Mutations in an antibody Fv directed at a DUF1934 family protein

The target, a DUF1934 family protein from a Bacilli bacterium: MSLSIEIKFKMIISHDTQKMEIDFIETGSKYHKNNKTYLKFKEPIIDTNEYNDLTLICSNDAITIIRNGKMRMHQHFYLHEFTTGYYTNEYITTEIKTYTNEYQFTNDFLYLDYDLYIEENKIGRYQMEVRIKGVDYEQGIPITSED

The starting Fv: VH: EVQLVQSGPELKKPGASVKVSCKASGYNVRGDYLNWVRQAPGQGLEWMGWITMGDGDTTYADDFKGRFVFSLDTSVSTAYLQISSLKAEDTAVYYCERAYGIDNWGQGTLVTVSS VL: DIQVTQSPSSLSASVGDRVTITCITSTDISSWLNWYQQKPGKVPKLLISGATILQPGVPSRFSGSGSGTDFTLTISSLQPEDVATYYCLQQNPEGGTFGQGTKVEIK

Computed backbone of the complex, before any changes:
């Protein structure tokens, strides 16, 4: 069963002494399949009207993040492990590696802390927080605006 | 170098079982999704389903729910396809391949089911 | 399962011709569609991922287009080495479905 949800997304990206924050609120969907929770929502691309399609596939000790837009990106995360992901665009498919420092997943909250590596060089630390809230509506019928 | 190496061809009688292996090497297989694909002689490709190489979670296409079982031995990074109660129409080449547009295919395993 | 209808099932064209192959899905799959080429006796080869992303080493005469439910593989100028069977695969995060295939021949 697919459930409409509100996603509050926040990511802190740390590189050397610099930090960047990305946050947004979007609607999406949540459902369960094969003992995994799927979260699907659009990720806005900063300073554009374009979006990536983002799918989070969450289990107790693992998460997969798949991003699809003008490129495709696969990131796989197992708590306390190095894992290999991929980035593909029109010119190249390249490996990316991640080490997962922390992963927490509950019914309404997801937290992921990882280090990103390209060619054995640490590129940065990424701290992602996703808050999940069910969207209210009456029997699947939109609430009519008042006159 | 990333490789998917499958077990050799099989000749079986109807009603028997077969187990095809697909050994992955040259990358960290944990988190990878591995498709199983069937191609009967002179026919097109059929997506049978996939298995996650980390936790062994499976998804089967509707036509392959039943006699077809995917499994995983993580200690040797090897996925298996087992087909029970073989029928003549199971005669095909069976491929493993990495999902999500990653172009790594096993060489294929011919399974022939003949009286 | 998501249905995929690929057309035509076969075609015959001259060297230099523009060739188009289409796949239509039963539900919106965004851009989760791949195109494969298979020559007789060979394993399939990925040409296009994500509906439009040309794979490294694939000739630039190949291109993919579409999003949602309607997808097209185009060969801008058919060459003798392009004789093969072509397949689309929808592979969203929930599962996959191949099209029936299109056999391409030279007149």
């Amino acid at each position: 069963m697919s459930l409409s949800i509100e996603i509050k997304f926040k990511m802190i990206i740390s590189h050397d002494t610099q930090k960047m924050e990305i946050d947004f609120i979007e609607t999406g969907s949540k459902y369960h399949k094969n003992n995994k929770t799927y979260l699907k929502f659009k990720e806005p691309i900063i300073d554009t009207n374009e979006y990536n399609d983002l799918t989070l596939i969450c289990s107790n000790d693992a998460i997969t993040i798949i991003r699809n837009g003008k490129m495709r990106m696969h990131q796989h995360f197992y708590l306390h492990e190095f894992t290999t992901g991929y980035y593909t665009n029109e010119y190249i498919t390249t490996e990316i590696k991640t080490y997962t420092n922390e992963y927490q997943f509950t019914n309404d909250f997801l937290y992921l802390d990882y280090d990103l590596y390209i060619e054995e060089n640490k590129i940065g630390r990424y701290q992602m927080e996703v808050r999940i809230k069910g969207v209210d509506y009456e029997q699947g019928i939109p609430i009519t605006s008042e006159d | 170098e990333v490789q998917l190496v499958q077990s050799g061809p099989e000749l079986k009688k109807p009603g028997a079982s077969v187990k095809v292996s697909c050994k992955a090497s040259g990358y960290n297989v944990r988190g990878d999704y591995l498709n199983w694909v069937r191609q009967a002689p002179g026919q097109g490709l059929e997506w049978m389903g996939w298995i996650t190489m980390g936790d062994g979670d499976t998804t089967y296409a509707d036509d392959f729910k039943g006699r077809f079982v995917f499994s995983l031995d993580t200690s040797v990074s090897t996925a298996y396809l087992q087909i029970s109660s073989l029928k003549a129409e199971d005669t095909a080449v069976y491929y493993c391949e990495r999902a999500y547009g990653i172009d790594n295919w096993g060489q294929g395993t011919l399974v022939t089911v003949s009286s | 399962d998501i249905q995929v209808t690929q057309s035509p099932s076969s075609l015959s064209a001259s060297v230099g011709d523009r060739v188009t192959i289409t796949c239509i899905t039963s539900t919106d799959i965004s851009s989760w569609l791949n195109w494969y080429q298979q020559k007789p006796g060979k394993v399939p080869k990925l040409l296009i991922s994500g509906a439009t992303i040309l794979q490294p080493g694939v000739p630039s005469r190949f291109s993919g287009s579409g999003s949602g439910t309607d997808f097209t593989l185009t060969i801008s100028s058919l060459q003798p080495e392009d004789v093969a069977t072509y397949y689309c695969l929808q592979q969203n995060p929930e599962g996959g479905t191949f099209g029936q295939g299109t056999k391409v021949e030279i007149k």

The site consists mostly of β-strands, where Tyr31, Ile66 and Tyr86 lie among charged residues such as Lys36, Lys40, Asp53 and Arg72. Antibody residues are marked HC (heavy chain) or LC (light chain) and numbered sequentially along each chain; unmarked residues are the target's. All structures and binding effects here are computed, not measured. Each mutant is built on and compared with the incumbent, the best design so far.

The first mutant has aspartate in place of HC Asn28, which hydrogen-bonds to the Phe82 backbone, and threonine in place of LC Ser31, which grazes Asn68 and Arg72. It is expected to enhance affinity greatly and becomes the incumbent. LC Thr31 hydrogen-bonds to Asn68 through both backbone and side chain, while HC Asp28 only brushes Thr83 and Thr84. The new bonds suggest a role for the threonine, though neither mutation is tested alone.

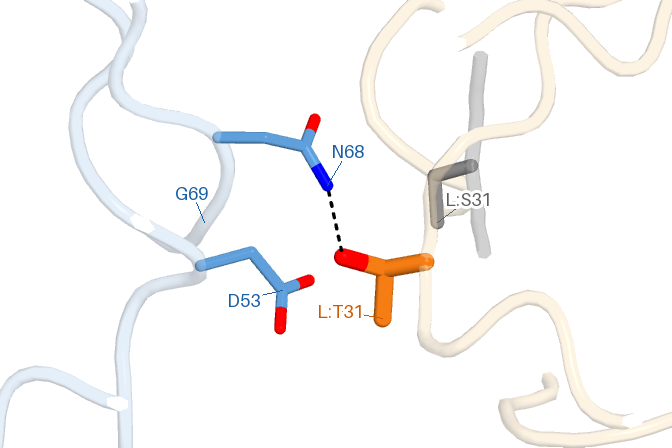
Threonine in place of LC Ser31 near Asp53, Asn68 and Gly69, with the old side chain gray, the new one orange and target residues blue. Only one of the repeated predictions is pictured each time, with dashes for its possible hydrogen bonds; some don't hold up in repeat predictions, and the text doesn't count them.

Next come alanine in place of HC Asp28, beside Thr83 and Thr84, and lysine in place of LC Ser30, which hydrogen-bonds to Lys42 and Asp53. The pair is predicted to be severely damaging, and no reliable binding mode emerges. A lysine so near Lys42 might be repelled.

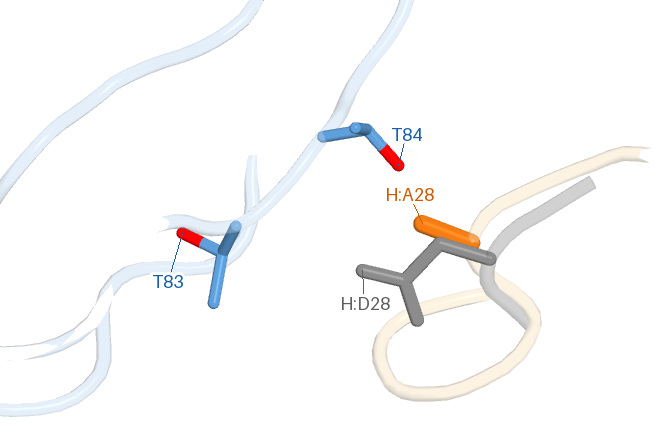
Alanine in place of HC Asp28, laid onto the incumbent's pose near Thr83 and Thr84.

Tyrosine in place of HC Asp28 is combined with tryptophan in place of HC Asp55, a salt-bridge partner of Lys36, and methionine in place of LC Leu54, which skims Asn89 and Glu90. This mutant scores far below the incumbent. Its placement is uncertain, but tryptophan cannot supply the charge that paired with Lys36.

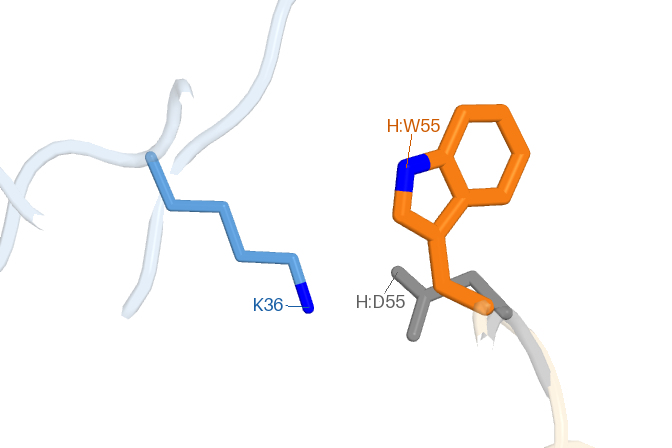
Tryptophan in place of HC Asp55, laid onto the incumbent's pose near Lys36.

A single mutation puts phenylalanine in place of HC Tyr100, which rests against Ile66 and His74 from CDR-H3. It is expected to help and is carried forward. The ring keeps both contacts, and its backbone hydrogen-bonds to Arg72. Removing the hydroxyl probably avoids burying a polar group beside Ile66.

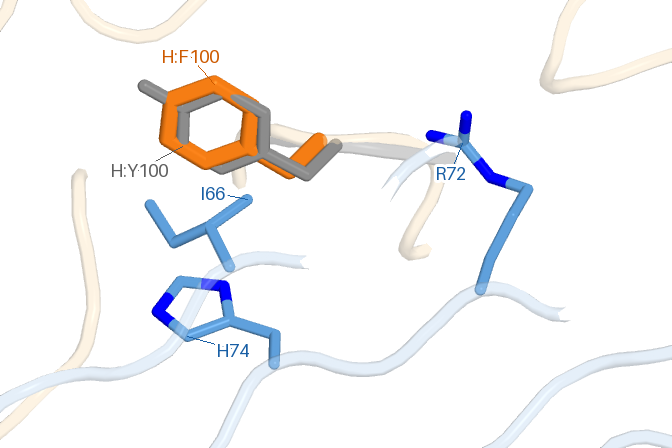
Phenylalanine in place of HC Tyr100, with Ile66, Arg72 and His74.

Tryptophan in place of HC Arg30 accompanies phenylalanine in place of HC Tyr33. The arginine contacts Tyr78, pairs with Glu81 and hydrogen-bonds to the Phe82 backbone; the tyrosine leans on His74. The result is a much poorer predicted binder. HC Phe33 keeps His74 and adds Thr64, while HC Trp30 lies against His76, Tyr78 and Thr83. That packing apparently fails to repay the lost salt bridge.

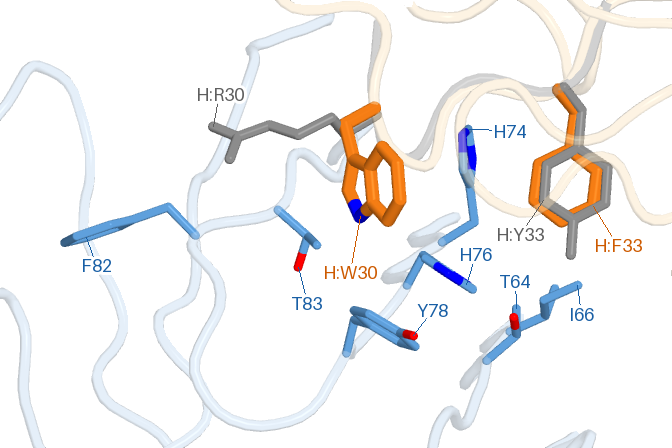
Tryptophan in place of HC Arg30 and phenylalanine in place of HC Tyr33 near Thr64, His74, His76 and Tyr78, with the old binder laid onto the new pose.

Another mutant carries threonine in place of HC Gly31, whose backbone bonds to His74, aspartate in place of LC Leu54, here without stable contact, and methionine in place of LC Glu94, which hydrogen-bonds to Tyr31 and pairs with Lys40. Together they are expected to reduce affinity sharply. No dependable complex is modelled, so the cause is unresolved.

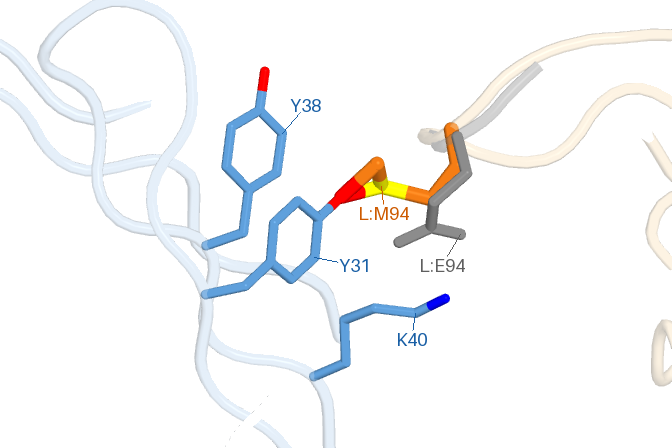
Methionine in place of LC Glu94, with Tyr31, Tyr38 and Lys40.

Phenylalanine in place of HC Tyr33, against His74, returns with aspartate in place of LC Asn34, at the fringe of Arg72. This combination is predicted to be advantageous, and both mutations enter the incumbent. HC Phe33 reaches Ile57 and Ile66 as well as His74, and LC Asp34 forms a salt bridge with Arg72. Either better nonpolar packing or charge pairing could account for the gain. The result also points to HC Trp30 as the earlier liability.

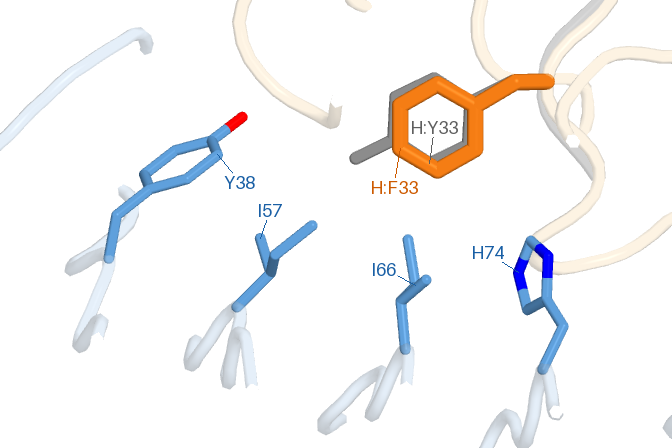
Phenylalanine in place of HC Tyr33, with Tyr38, Ile57, Ile66 and His74.

Tryptophan in place of HC Phe100, which sits on Ile66, is joined by threonine in place of LC Leu54, near Glu90, and alanine in place of LC Glu94, the partner of Tyr31 and Lys40. The mutant scores far below the incumbent. HC Trp100 contacts Ile66 and His74, but HC Phe33 loses both, suggesting that the larger ring crowds its neighbor. LC Ala94 retains only glancing contacts, which may add to the cost.

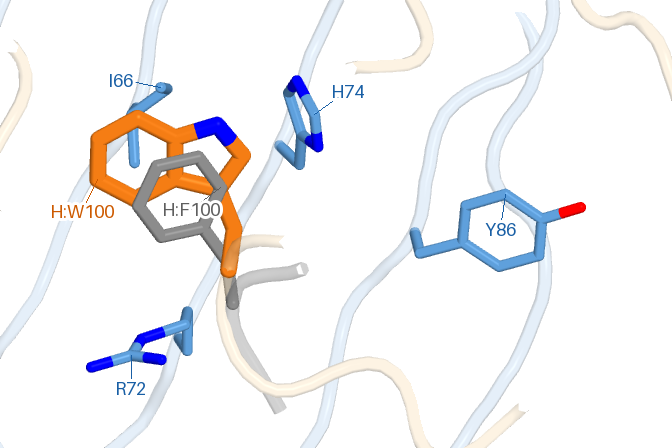
Tryptophan in place of HC Phe100, with Ile66, Arg72, His74 and Tyr86.

The next set is alanine in place of HC Phe33, on Ile57, Ile66 and His74; leucine in place of LC Gly50, close to Asn68 and Arg72; and glycine in place of LC Leu54, near Glu90. It is expected to hurt badly. HC Ala33 and LC Gly54 make no lasting contact. LC Leu50 meets Asn68, Met71 and Arg72, but LC Ile53 loses Lys70 and Met71. The missing aromatic ring is a likely cause, perhaps with crowding in CDR-L2.

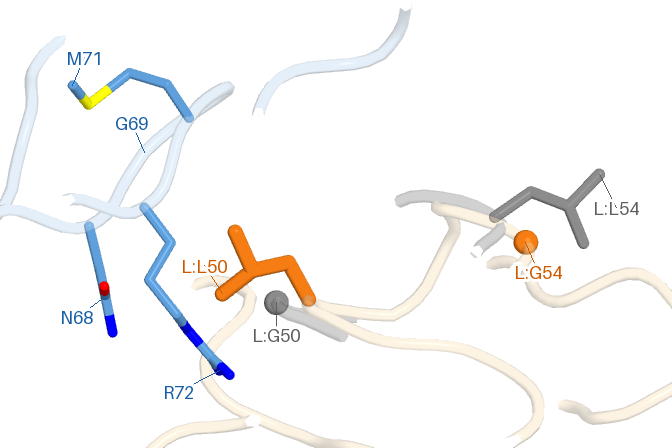
Leucine in place of LC Gly50 and glycine in place of LC Leu54, with Asn68, Gly69, Met71 and Arg72.

Alanine in place of HC Asp57, which touches Asn34 and pairs with Lys36, comes with threonine in place of framework residue LC Ser49, near Arg72, and asparagine in place of LC Glu94, paired with Lys40. A steep reduction in affinity is expected. LC Thr49 gains a hydrogen bond to Arg72 and LC Asn94 keeps one to Tyr31, but both salt bridges disappear, plausibly outweighing the new bond.

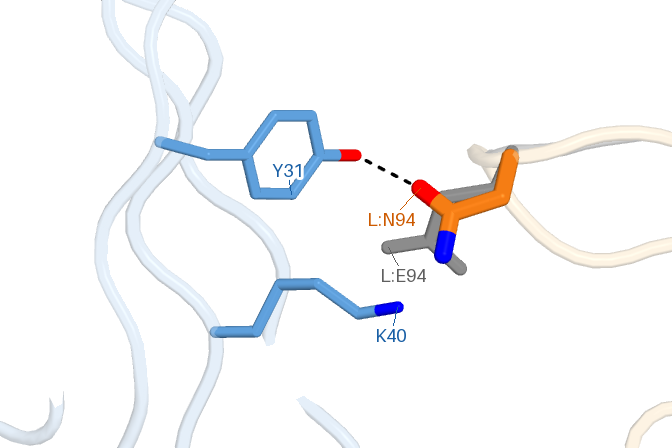
Asparagine in place of LC Glu94, with Tyr31 and Lys40.

Phenylalanine in place of HC Asp28, now bonded to the Thr84 backbone, is tried with aspartate in place of HC Arg30, the partner of Glu81, and glutamate in place of LC Ser49, near Arg72. The set is predicted to be highly damaging. The Fv shifts on the target, HC Phe28 merely grazes Tyr86, HC Asp30 disengages, and LC Glu49 ends up close to Asp53. Acids introduced near target acids probably contribute.

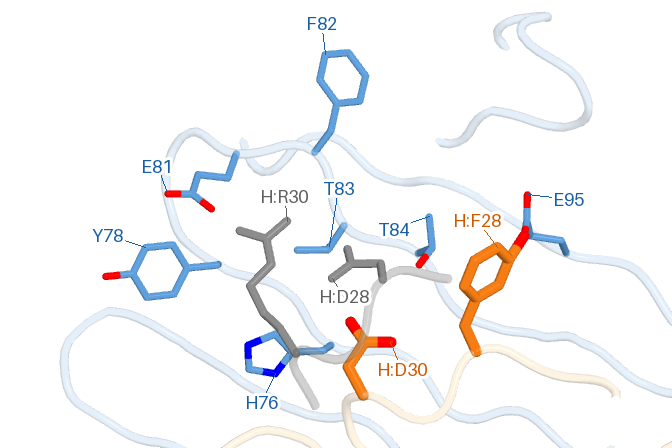
Phenylalanine in place of HC Asp28 and aspartate in place of HC Arg30, with Tyr78, Glu81, Phe82 and Thr84.

Aspartate in place of HC Gly31, whose backbone bonds to His74, is paired with serine in place of HC Thr59, which hydrogen-bonds to Lys33. This is a poorer predicted binder. HC Ser59 keeps its bond and HC Asp31 bonds to His74 and the His76 backbone, while HC Asp28 lets go of Thr84. The contacts offer no clear explanation, though the loop may prefer glycine's flexibility.

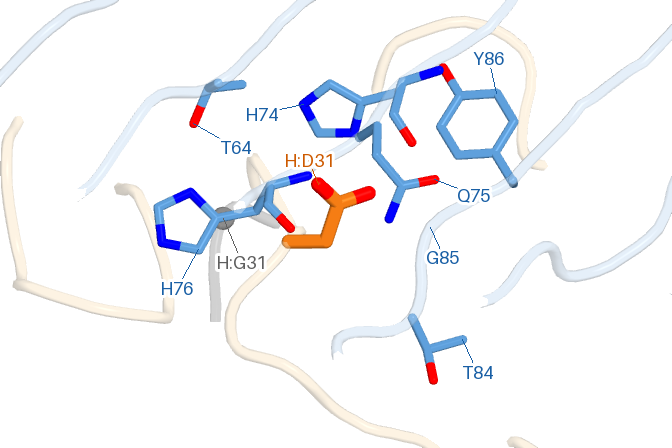
Aspartate in place of HC Gly31, with His74, Gln75 and His76.

Valine in place of LC Thr31, which hydrogen-bonds to Asn68, goes with phenylalanine in place of LC Leu54, near Glu90. The pair is expected to hurt. LC Phe54 only skims Asn89, and LC Val31 bonds to Asn68 through its backbone alone. Since valine resembles threonine in shape, the missing hydroxyl is a reasonable suspect.

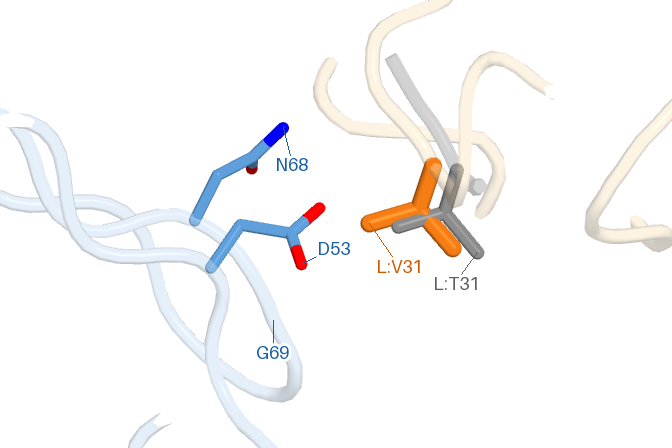
Valine in place of LC Thr31, with Asp53, Asn68 and Gly69.

A further mutant has glycine in place of HC Tyr27, which makes no persistent contact, proline in place of HC Ile102, on Tyr86, and proline in place of LC Glu94, the partner of Tyr31 and Lys40. It scores above the incumbent and replaces it. HC Gly27 stays clear of the target, HC Pro102 adds Thr93 to Tyr86, and LC Pro94 nestles against Tyr31, Lys33 and Tyr38. The Lys40 salt bridge is thus dispensable in this combination. The prolines may compensate by packing and by stiffening their loops, though no mutation is isolated.

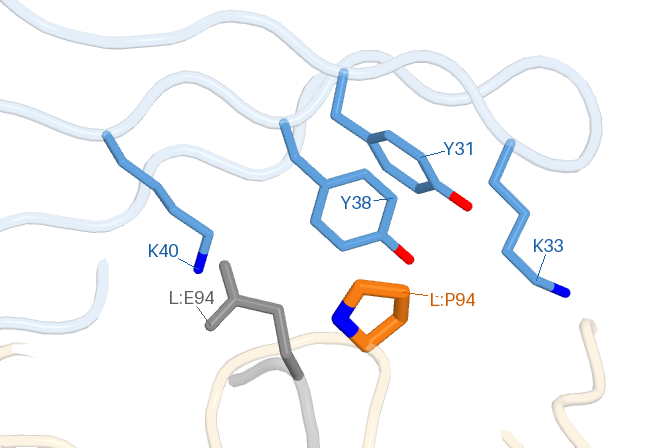
Proline in place of LC Glu94, with Tyr31, Lys33, Tyr38 and Lys40.

Threonine in place of HC Asp55, the CDR-H2 partner of Lys36, is tested alone. It is expected to reduce affinity. The threonine scarcely reaches Lys36, and HC Asp57 loses its hydrogen bond to Asn34. The negative charge appears to help secure this loop.

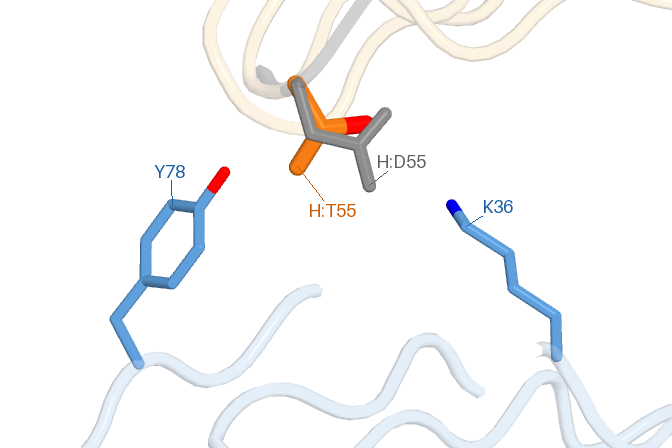
Threonine in place of HC Asp55, with Lys36 and Tyr78.

Glutamate in place of HC Gly101, just within reach of His74, is combined with histidine in place of LC Gly50, close to Asn68 and Arg72. The mutant is a far poorer predicted binder. HC Glu101 pairs with Arg72 and LC His50 hydrogen-bonds to the Gly69 and Met71 backbones, yet LC Thr31 loses contacts with Asp53 and Asn68. As with leucine at LC position 50, added bulk seems to displace established contacts.

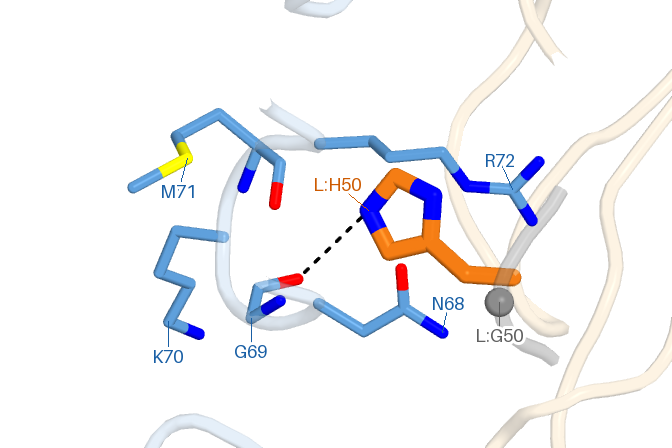
Histidine in place of LC Gly50, with Asn68, Gly69, Met71 and Arg72.

The best design overall carries HC Gly27, Asp28, Phe33, Phe100 and Pro102, and LC Thr31, Asp34 and Pro94. It is a far better predicted binder than the starting Fv, with a confidently modelled interface.

Its sequence: VH: EVQLVQSGPELKKPGASVKVSCKASGGDVRGDFLNWVRQAPGQGLEWMGWITMGDGDTTYADDFKGRFVFSLDTSVSTAYLQISSLKAEDTAVYYCERAFGPDNWGQGTLVTVSS VL: DIQVTQSPSSLSASVGDRVTITCITSTDISTWLDWYQQKPGKVPKLLISGATILQPGVPSRFSGSGSGTDFTLTISSLQPEDVATYYCLQQNPPGGTFGQGTKVEIK

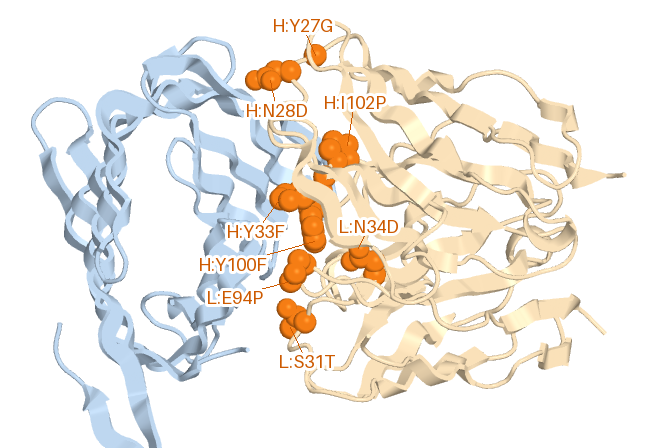
The final complex, with the target pale blue, the binder pale orange and side chains that differ from the start as orange spheres.

Against this target, the predictions favor phenylalanines at HC positions 33 and 100 over the patch formed by Ile57, Thr64, Ile66 and His74, with LC Trp32 alongside. Around them they favor complementary charges: HC Asp55 and HC Asp57 for Lys36, LC Asp34 for Arg72, and HC Arg30 for Glu81. Small polar side chains suit LC positions 30 and 31, facing Lys42, Asp53 and Asn68, and HC position 28, facing Thr84. Prolines fit at HC position 102, against Tyr86, and LC position 94, against Tyr31 and Tyr38. The predictions disfavor removing the charges that face Lys36 and Glu81, placing like charges together, changing the size of the central rings, and adding side chains at HC Gly31, HC Gly101 or LC Gly50. Only the preferences for HC Phe100 over tyrosine and HC Asp55 over threonine rest on single mutations; the others are inferred from combinations and modelled contacts.